The target was a bacterial glycerol-3-phosphate cytidylyltransferase.

Target sequence: MKNQTKKVLTVGVFDFFHLGHLNVLESAKGQGDYLIVAVHDDKLNIKGIKFLYTLEERMRIVNSLRFVDEVISYERVDILVENVDFDIFVHGPDQNHQYFKKAFEWCAKNNKQIIELKRTEGISSSKLRDILNNKDI

Starting minibinder sequence: MKYTKEELELLNSLKVLLKFVQKKVKKMEKLLDKLEEEGADDEIKNTIAFLIDSANEFAQFIEDEINYLEEVMEERAKQ

The two are predicted to dock like this:
Amino acid sequence: MKNQTKKVLTVGVFDFFHLGHLNVLESAKGQGDYLIVAVHDDKLNIKGIKFLYTLEERMRIVNSLRFVDEVISYERVDILVENVDFDIFVHGPDQNHQYFKKAFEWCAKNNKQIIELKRTEGISSSKLRDILNNKDI
Amino acid sequence: MKYTKEELELLNSLKVLLKFVQKKVKKMEKLLDKLEEEGADDEIKNTIAFLIDSANEFAQFIEDEINYLEEVMEERAKQ
Repeated sequence: MKNQTKKVLTVGVFDFFHLGHLNVLESAKGQGDYLIVAVHDDKLNIKGIKFLYTLEERMRIVNSLRFVDEVISYERVDILVENVDFDIFVHGPDQNHQYFKKAFEWCAKNNKQIIELKRTEGISSSKLRDILNNKDI
Repeated sequence: MKYTKEELELLNSLKVLLKFVQKKVKKMEKLLDKLEEEGADDEIKNTIAFLIDSANEFAQFIEDEINYLEEVMEERAKQ
């Protein structure tokens, strides 16, 4: 049969998409072979309340990244983990409210690896170098 | 001089904003716990969970901007 493909699941809102979101997703992909990103569907955007981007727009942005293999939506992370085929759940340090704790408990009971990403400590050297070069102009 | 007055004011404002957002996240987390204990409807619990997650992602953006500004200012000070 096929070689072991490690499927990674990570979750987020991804509204106002920024470099921090990109870094998290790239780090999540680095934990395995296939990255599934679940985008939070709050239903409020459906009722005519618009934040910066709709669910569809947020999913479209995430799906455009080369290292993202699959994009789905979810409402509750503790329900999501029971219904997705994955091996590794990757989360940020601030993703720790009670529904995340329930998801972690389920993962532990069902032999899913849990990886917590570390906080980003600073700006990449390439961005800092760009700033310094513009100073010389 | 390491920092201009304007740069220090911006940095301090971002730090105040970050603290404000993190404080609201903690309040929303406590609200979510209470709503779960009381057996509140899923709609409101899911909305609060979404707001917590959204606010934490915004806080990460603010923190990244603070780190960026601090690194630029410190590098300039070495010159």

All structures and binding changes described here were computed, not measured.

## Trial 1

Glu36 to Tyr with Glu57 to Arg gave a far worse predicted binder. Binder Glu36 had formed a salt bridge with target Lys102, while Glu57 had hydrogen-bonded to the target's His21 and the backbone of Val13 and Phe14. Backbone amides suit a carboxylate and would probably reject arginine, but the variant could not be placed reliably, and neither swap could be blamed alone.

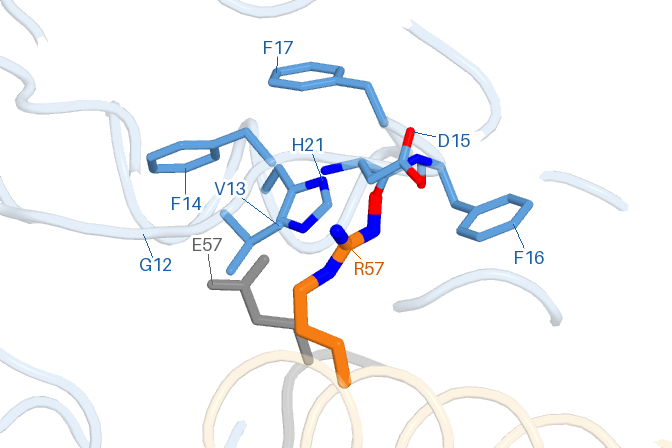
Glu57 to Arg near target Val13, Phe14 and His21, with the old side chain gray, the new one orange and target residues blue. These views use one predicted model apiece and draw its polar contacts as dashes; the text goes by what most predictions agree on, which may be fewer bonds.

## Trial 2

In silico, the affinity of the Glu57 to Ser variant declined relative to the parent sequence. Serine kept the hydrogen bond to target His21 but lost the packing and backbone bonds along target Gly12 to Phe14. It appeared too short to reach that stretch, and it lacked a charge to complement the amides.

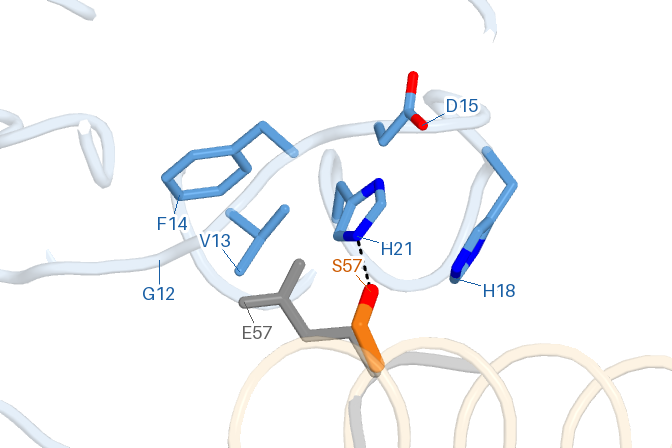
Glu57 to Ser beside target Gly12, Val13, Phe14 and His21.

## Trial 3

Ser54 to Ala and Gln60 to Asn were evaluated together, and the prediction was favorable. Alanine rested against target Val13 as serine had. Whereas Gln60 had lacked a lasting partner, Asn60 packed and hydrogen-bonded with target Arg119, which also gained a salt bridge to binder Asp64. Engaging this arginine plausibly helped, although the swaps were not separated. Both entered the parent sequence.

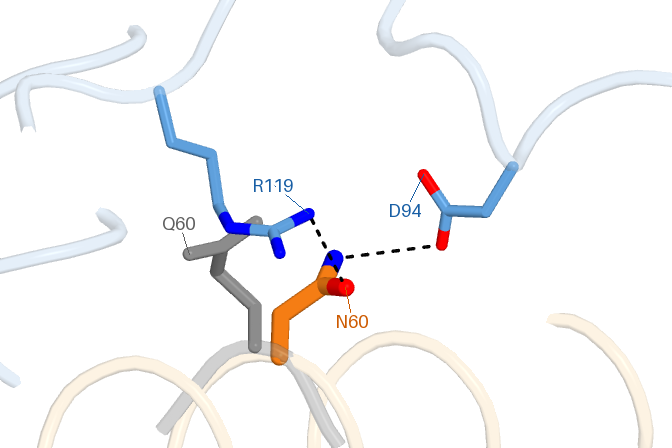
Gln60 to Asn with target Asp94 and Arg119.

## Trial 4

The expectation for Asn56 to Gly with Glu75 to Leu was essentially unchanged binding. Glycine gave up a hydrogen bond to the backbone of target Asp94. Leucine exchanged a salt bridge with target Arg129 for packing against the target's Leu128, Arg129 and Leu132. The effects may have been small or may have cancelled, and neither swap was kept.

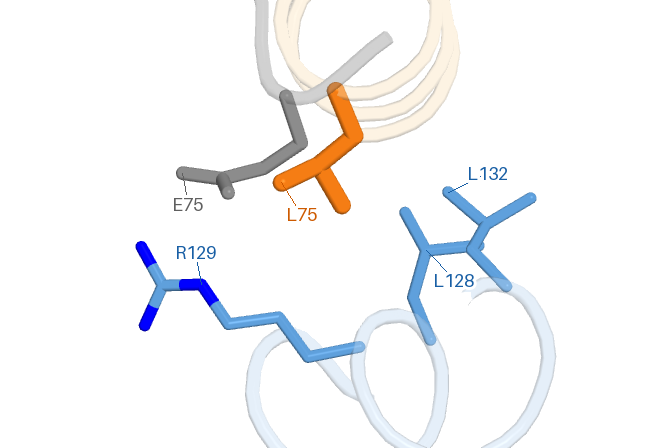
Binder Glu75 to Leu against target Leu128, Arg129 and Leu132.

## Trial 5

What Asn46 to Tyr and Gln79 to Asn did to predicted binding was weaken it greatly. Binder Asn46 had hydrogen-bonded to target Glu75 and Arg76, whereas tyrosine merely lay against the glutamate. The salt bridge from binder Asp42 to that arginine also disappeared. Since position 79 made no stable contact in either form, disruption of this polar cluster was the likelier cause.

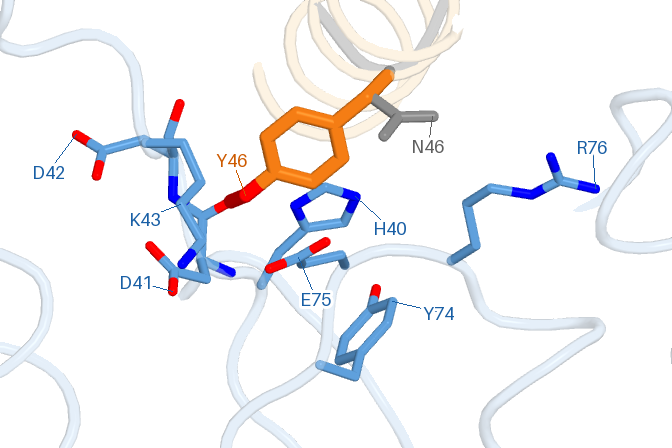
Asn46 to Tyr near target Glu75 and Arg76.

## Trial 6

Leu32 to Asp, Asp33 to Asn, Asp53 to Asn and Tyr68 to Asp produced a much poorer modelled binder. Position 32 stopped packing against target Gln98 and Tyr99, and position 33 lost its hydrogen bond to that glutamine. Asn53 still bonded to target His40 and His97, though without a charge, and position 68 remained peripheral. Lost packing and redistributed charge could both have contributed.

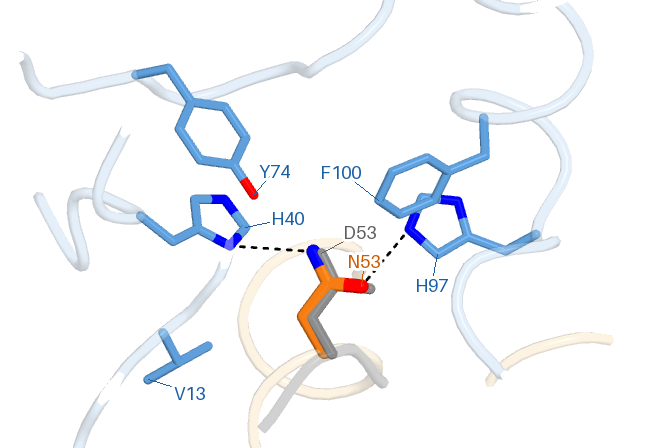
Asp53 to Asn with target His40, Tyr74 and His97.

## Trial 7

With Phe50 to Tyr, Asp53 to His, Asn60 to Asp and Phe61 to Gln, computed affinity fell far below that of the parent sequence. The original residues had engaged the target's Val13, His18, His40, His97 and Arg119, among others. A histidine at binder position 53 might have crowded the two target histidines that aspartate had bonded, but no dependable complex emerged to support that reading.

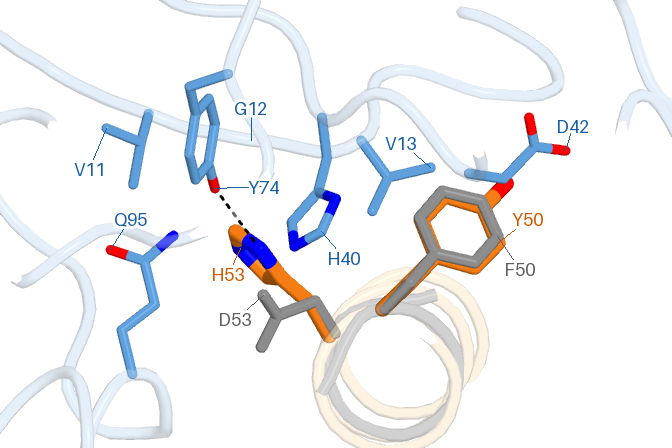
Asp53 to His and Phe50 to Tyr near target Val13, His40 and Asp42.

## Trial 8

Glu70 to Ile was assessed alone, and its predicted effect was favorable. Glutamate had made no persistent contact, whereas isoleucine packed against target Ile123 and Ile131. The binder shifted, bringing its Leu11 onto target Leu128 and Leu132 and its Asn12 onto the latter. Covering this hydrophobic patch apparently outweighed losses that included the hydrogen bond from binder Asn60 to target Arg119. The swap was carried forward.

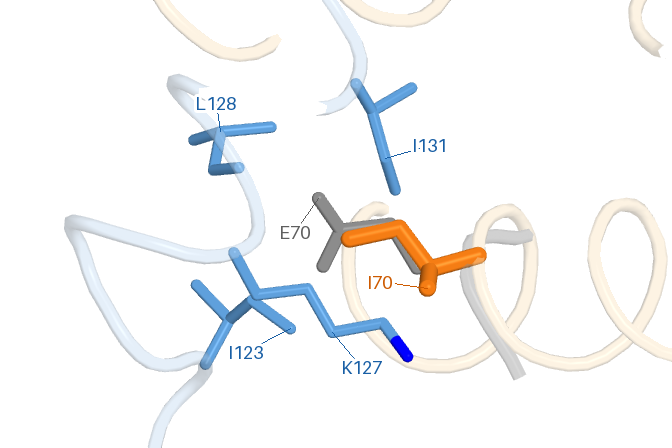
Glu70 to Ile near target Ile123, Leu128 and Ile131, with the old binder overlaid on the new pose.

## Trial 9

Leu51 to Arg was expected to weaken binding severely. Leucine had no regular contact with the target, and arginine only grazed target Ile49, so the contacts did not explain the loss. One possibility was that the leucine supported the binder's own fold.

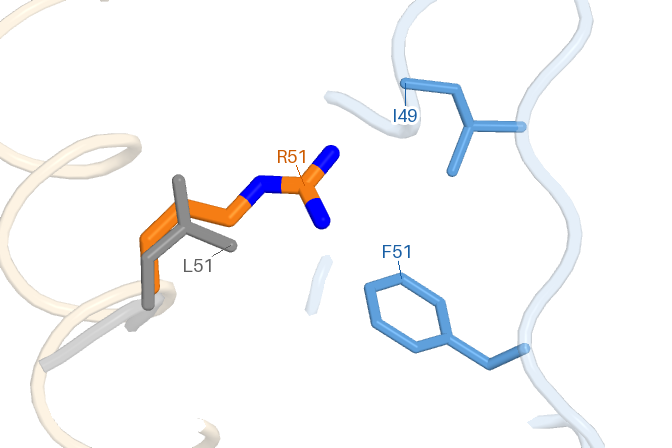
Leu51 to Arg beside target Ile49 and Phe51.

## Trial 10

The modelled effect of Leu32 to Tyr with Glu57 to Asp was a large weakening. Aspartate, one methylene shorter, kept its bond to target His21 but reached the target backbone at Asp15 instead of Val13 and Phe14. Position 32 lost its backbone hydrogen bond to target Gln98, and binder Glu36 parted from target Tyr99. Either shorter reach or added bulk could have been responsible.

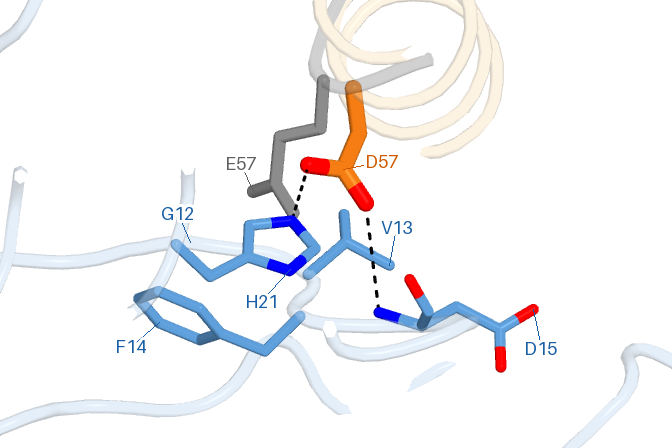
Glu57 to Asp with target Val13, Phe14, Asp15 and His21.

## Trial 11

Lys15 to Ala with Phe50 to Tyr brought no appreciable change in predicted binding. Alanine largely withdrew from target Leu128 and Leu132. Tyrosine preserved the ring's packing against target Val13, His40 and Asp42 and added target Asp41 and Phe51. The site seemed to accommodate either aromatic residue, although opposing effects could not be excluded. The parent sequence was retained.

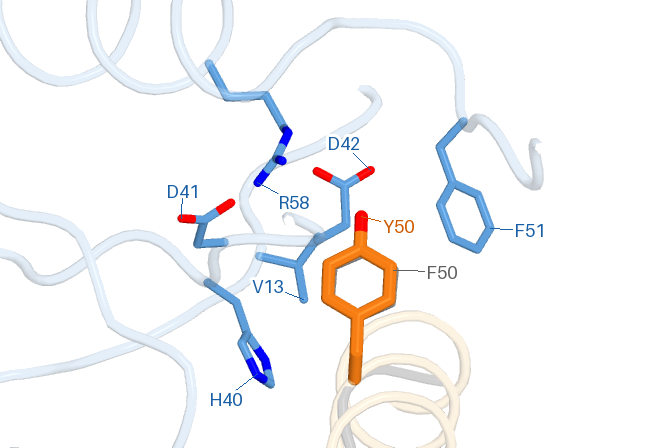
Phe50 to Tyr among target Val13, His40, Asp41, Asp42 and Phe51.

## Trial 12

In silico, Glu36 to Arg with Glu74 to Asp lowered affinity relative to the parent sequence. Binder Asp74 preserved the salt bridge to target Lys127. Arg36, however, lost the hydrogen bond to target Tyr99 and set a positive charge beside target Lys102, formerly a salt-bridge partner. Binder Leu32 also released target Gln98. Charge reversal was therefore the more plausible cause.

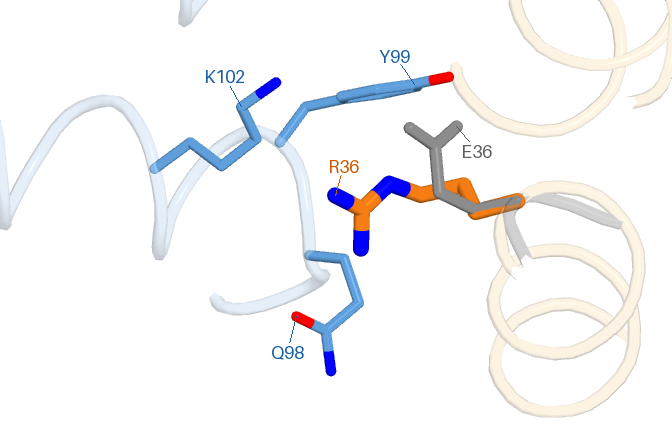
Glu36 to Arg near target Gln98, Tyr99 and Lys102.

## Trial 13

Met1 to Ser was evaluated, and the computed verdict was neutral. Methionine had no settled partner and serine only brushed target Ile137, consistent with a binder terminus that contributed little. The parent sequence stayed as it was.

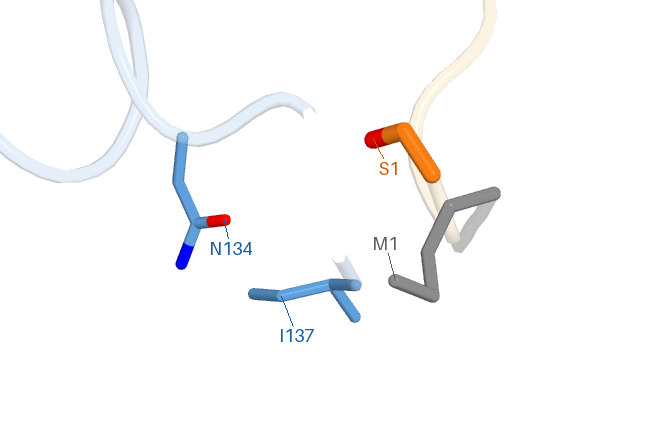
Met1 to Ser near target Asn134 and Ile137.

## Trial 14

The prediction for Asn46 to Gln with Asn60 to Tyr was much weaker binding. Gln46 still packed against target Arg76, and Tyr60 against target Asp94 and Arg119, but the hydrogen bonds made at both positions vanished. Binder Asn67 also lost its bond to the backbone of target Ile123. Larger side chains seemingly could not reproduce the polar geometry of the asparagines.

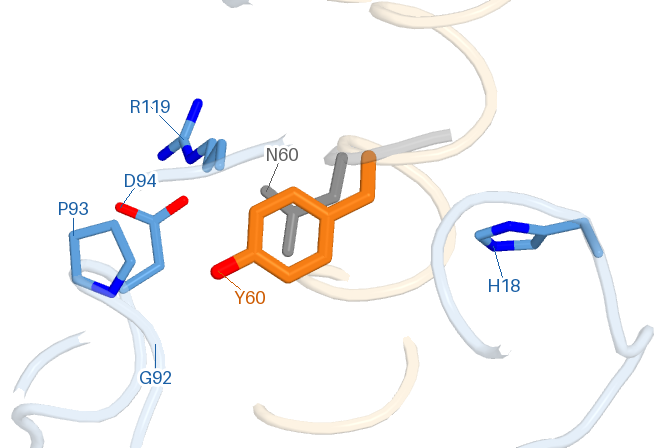
Asn60 to Tyr beside target Asp94 and Arg119.

## Trial 15

What Phe50 to Leu, Asp53 to Glu, Ala54 to Leu and Glu63 to Arg did to modelled binding was weaken it. Both leucines maintained packing against target Val13. The longer Glu53 kept target His97 but exchanged target His40 for Tyr74, and Arg63 turned a salt bridge with target Arg119 into a pairing of like charges. The polar changes were the likelier liabilities, though neither was isolated.

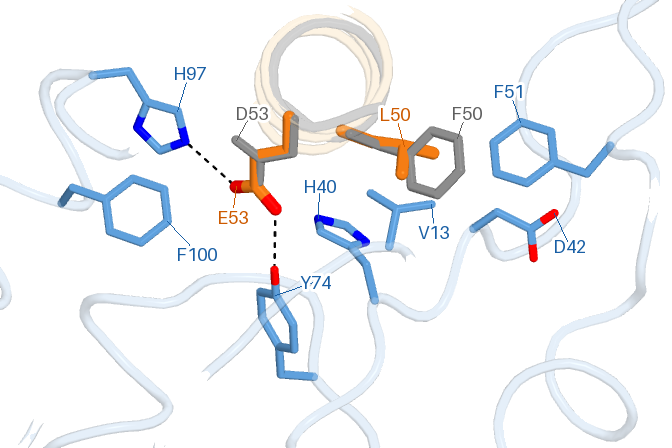
Phe50 to Leu and Asp53 to Glu with target Val13, His40, Tyr74 and His97.

## Trial 16

Glu57 to Ser, Asn60 to Lys, Ile66 to Glu and Glu74 to Gly yielded a far worse predicted binder. Serine, already unfavorable alone, again lost the target backbone. Lys60 engaged neither Asp94 nor Arg119 of the target, Glu66 scarcely reached target Leu128, and Gly74 removed the salt bridge to target Lys127. These losses probably compounded one another.

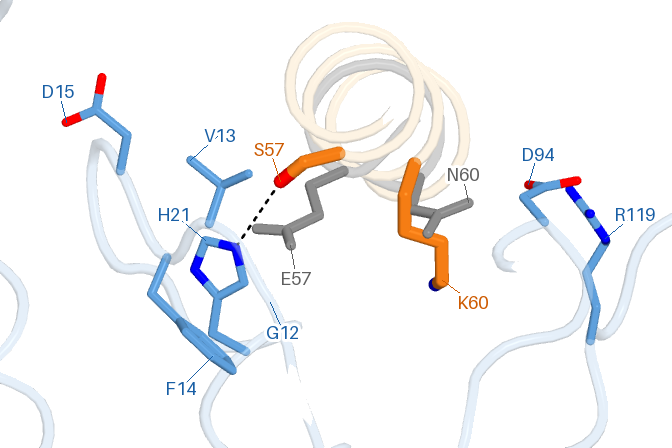
Glu57 to Ser and Asn60 to Lys near target Val13, His21, Asp94 and Arg119.

## Trial 17

With Met1 to Ser, Asn56 to Ser, Glu65 to Gln and Glu75 to Ala, computed affinity improved over the parent sequence. The contacts offered no explanation: Ser56 lost the hydrogen bond to target Asp94, and the other positions had no sustained target contact before or after. Removing two negative charges may have helped indirectly. All four swaps were kept.

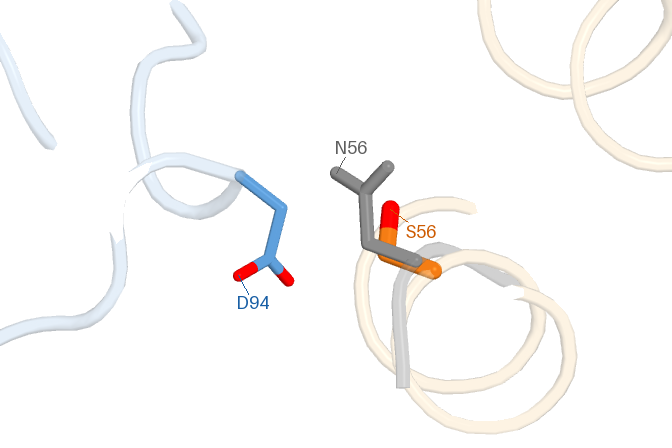
Asn56 to Ser beside target Asp94.

## Trial 18

Glu29 to Thr and Phe50 to Tyr were examined together, and the predicted effect was neutral. Position 29 stayed at the margin near target His97. Tyrosine retained packing against target Val13, His40 and Asp42 while losing target Leu52, again suggesting that the hydroxyl was tolerated without benefit. Neither swap was adopted.

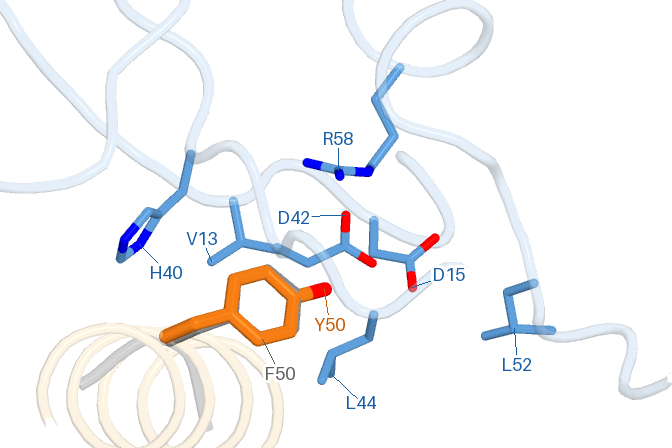
Phe50 to Tyr among target Val13, His40, Asp42 and Leu52.

## Trial 19

Lys15 to Tyr, Leu32 to Phe, Asp42 to Leu and Glu57 to Asp were expected to weaken binding sharply. Tyr15 lost target Leu132, Phe32 lost the backbone bond to target Gln98, and Leu42 replaced a salt bridge to target Arg76 with packing alone. Asp57 again held target His21 but missed the backbone of target Val13 and Phe14. This fitted a need for glutamate's length, although aspartate was never tested alone.

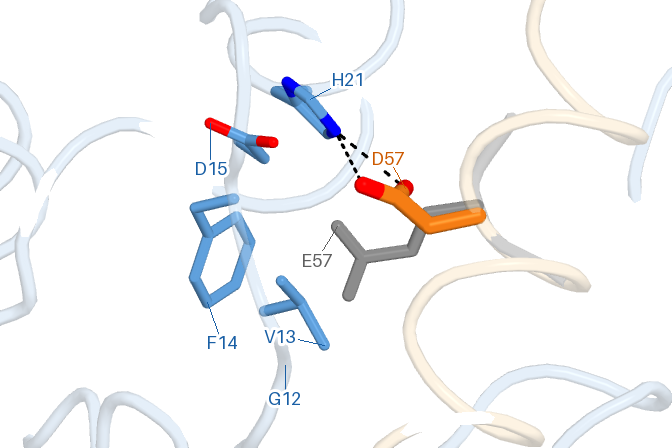
Glu57 to Asp near target Gly12, Val13, Phe14 and His21.

## The final design and the target's preferences

The best design came from trial 17 and was predicted to bind far better than the starting sequence. It carried Met1 to Ser, Ser54 to Ala, Asn56 to Ser, Gln60 to Asn, Glu65 to Gln, Glu70 to Ile and Glu75 to Ala.

Final sequence: SKYTKEELELLNSLKVLLKFVQKKVKKMEKLLDKLEEEGADDEIKNTIAFLIDAASEFANFIEDQINYLIEVMEARAKQ

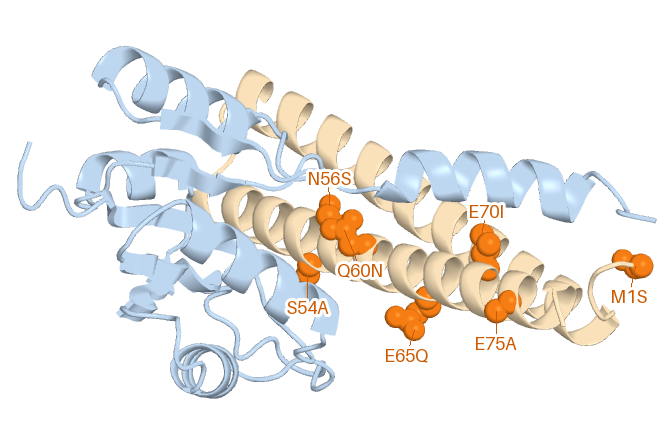
The final complex, with the target pale blue, the binder pale orange and side chains that differ from the start as orange spheres.

The predictions favored a polar center with side chains of the proper reach. Glutamate at binder position 57 spanned the target's His21 and the Val13 and Phe14 backbone, and every variant replacing it fared worse. Combined swaps gave less direct support for Asp53 against target His40 and His97, Asn46 against target Glu75 and Arg76, and Asn60 against target Asp94 and Arg119. They also favored acids at binder positions 36, 42 and 63, facing target Lys102, Arg76 and Arg119 respectively.

Around this center, the predictions favored nonpolar packing, most clearly isoleucine at position 70 against the target patch around Ile131. Leucine appeared to suit position 32 beside target Gln98 and Tyr99, and either phenylalanine or tyrosine served at position 50 against target Val13 and His40. Binder positions 1, 56 and 75 were permissive. On the computed evidence, the changes to avoid were shortening Glu57, enlarging residues 32, 46, 53 or 60, placing positive charge opposite the target's basic residues, and replacing Leu51 with arginine.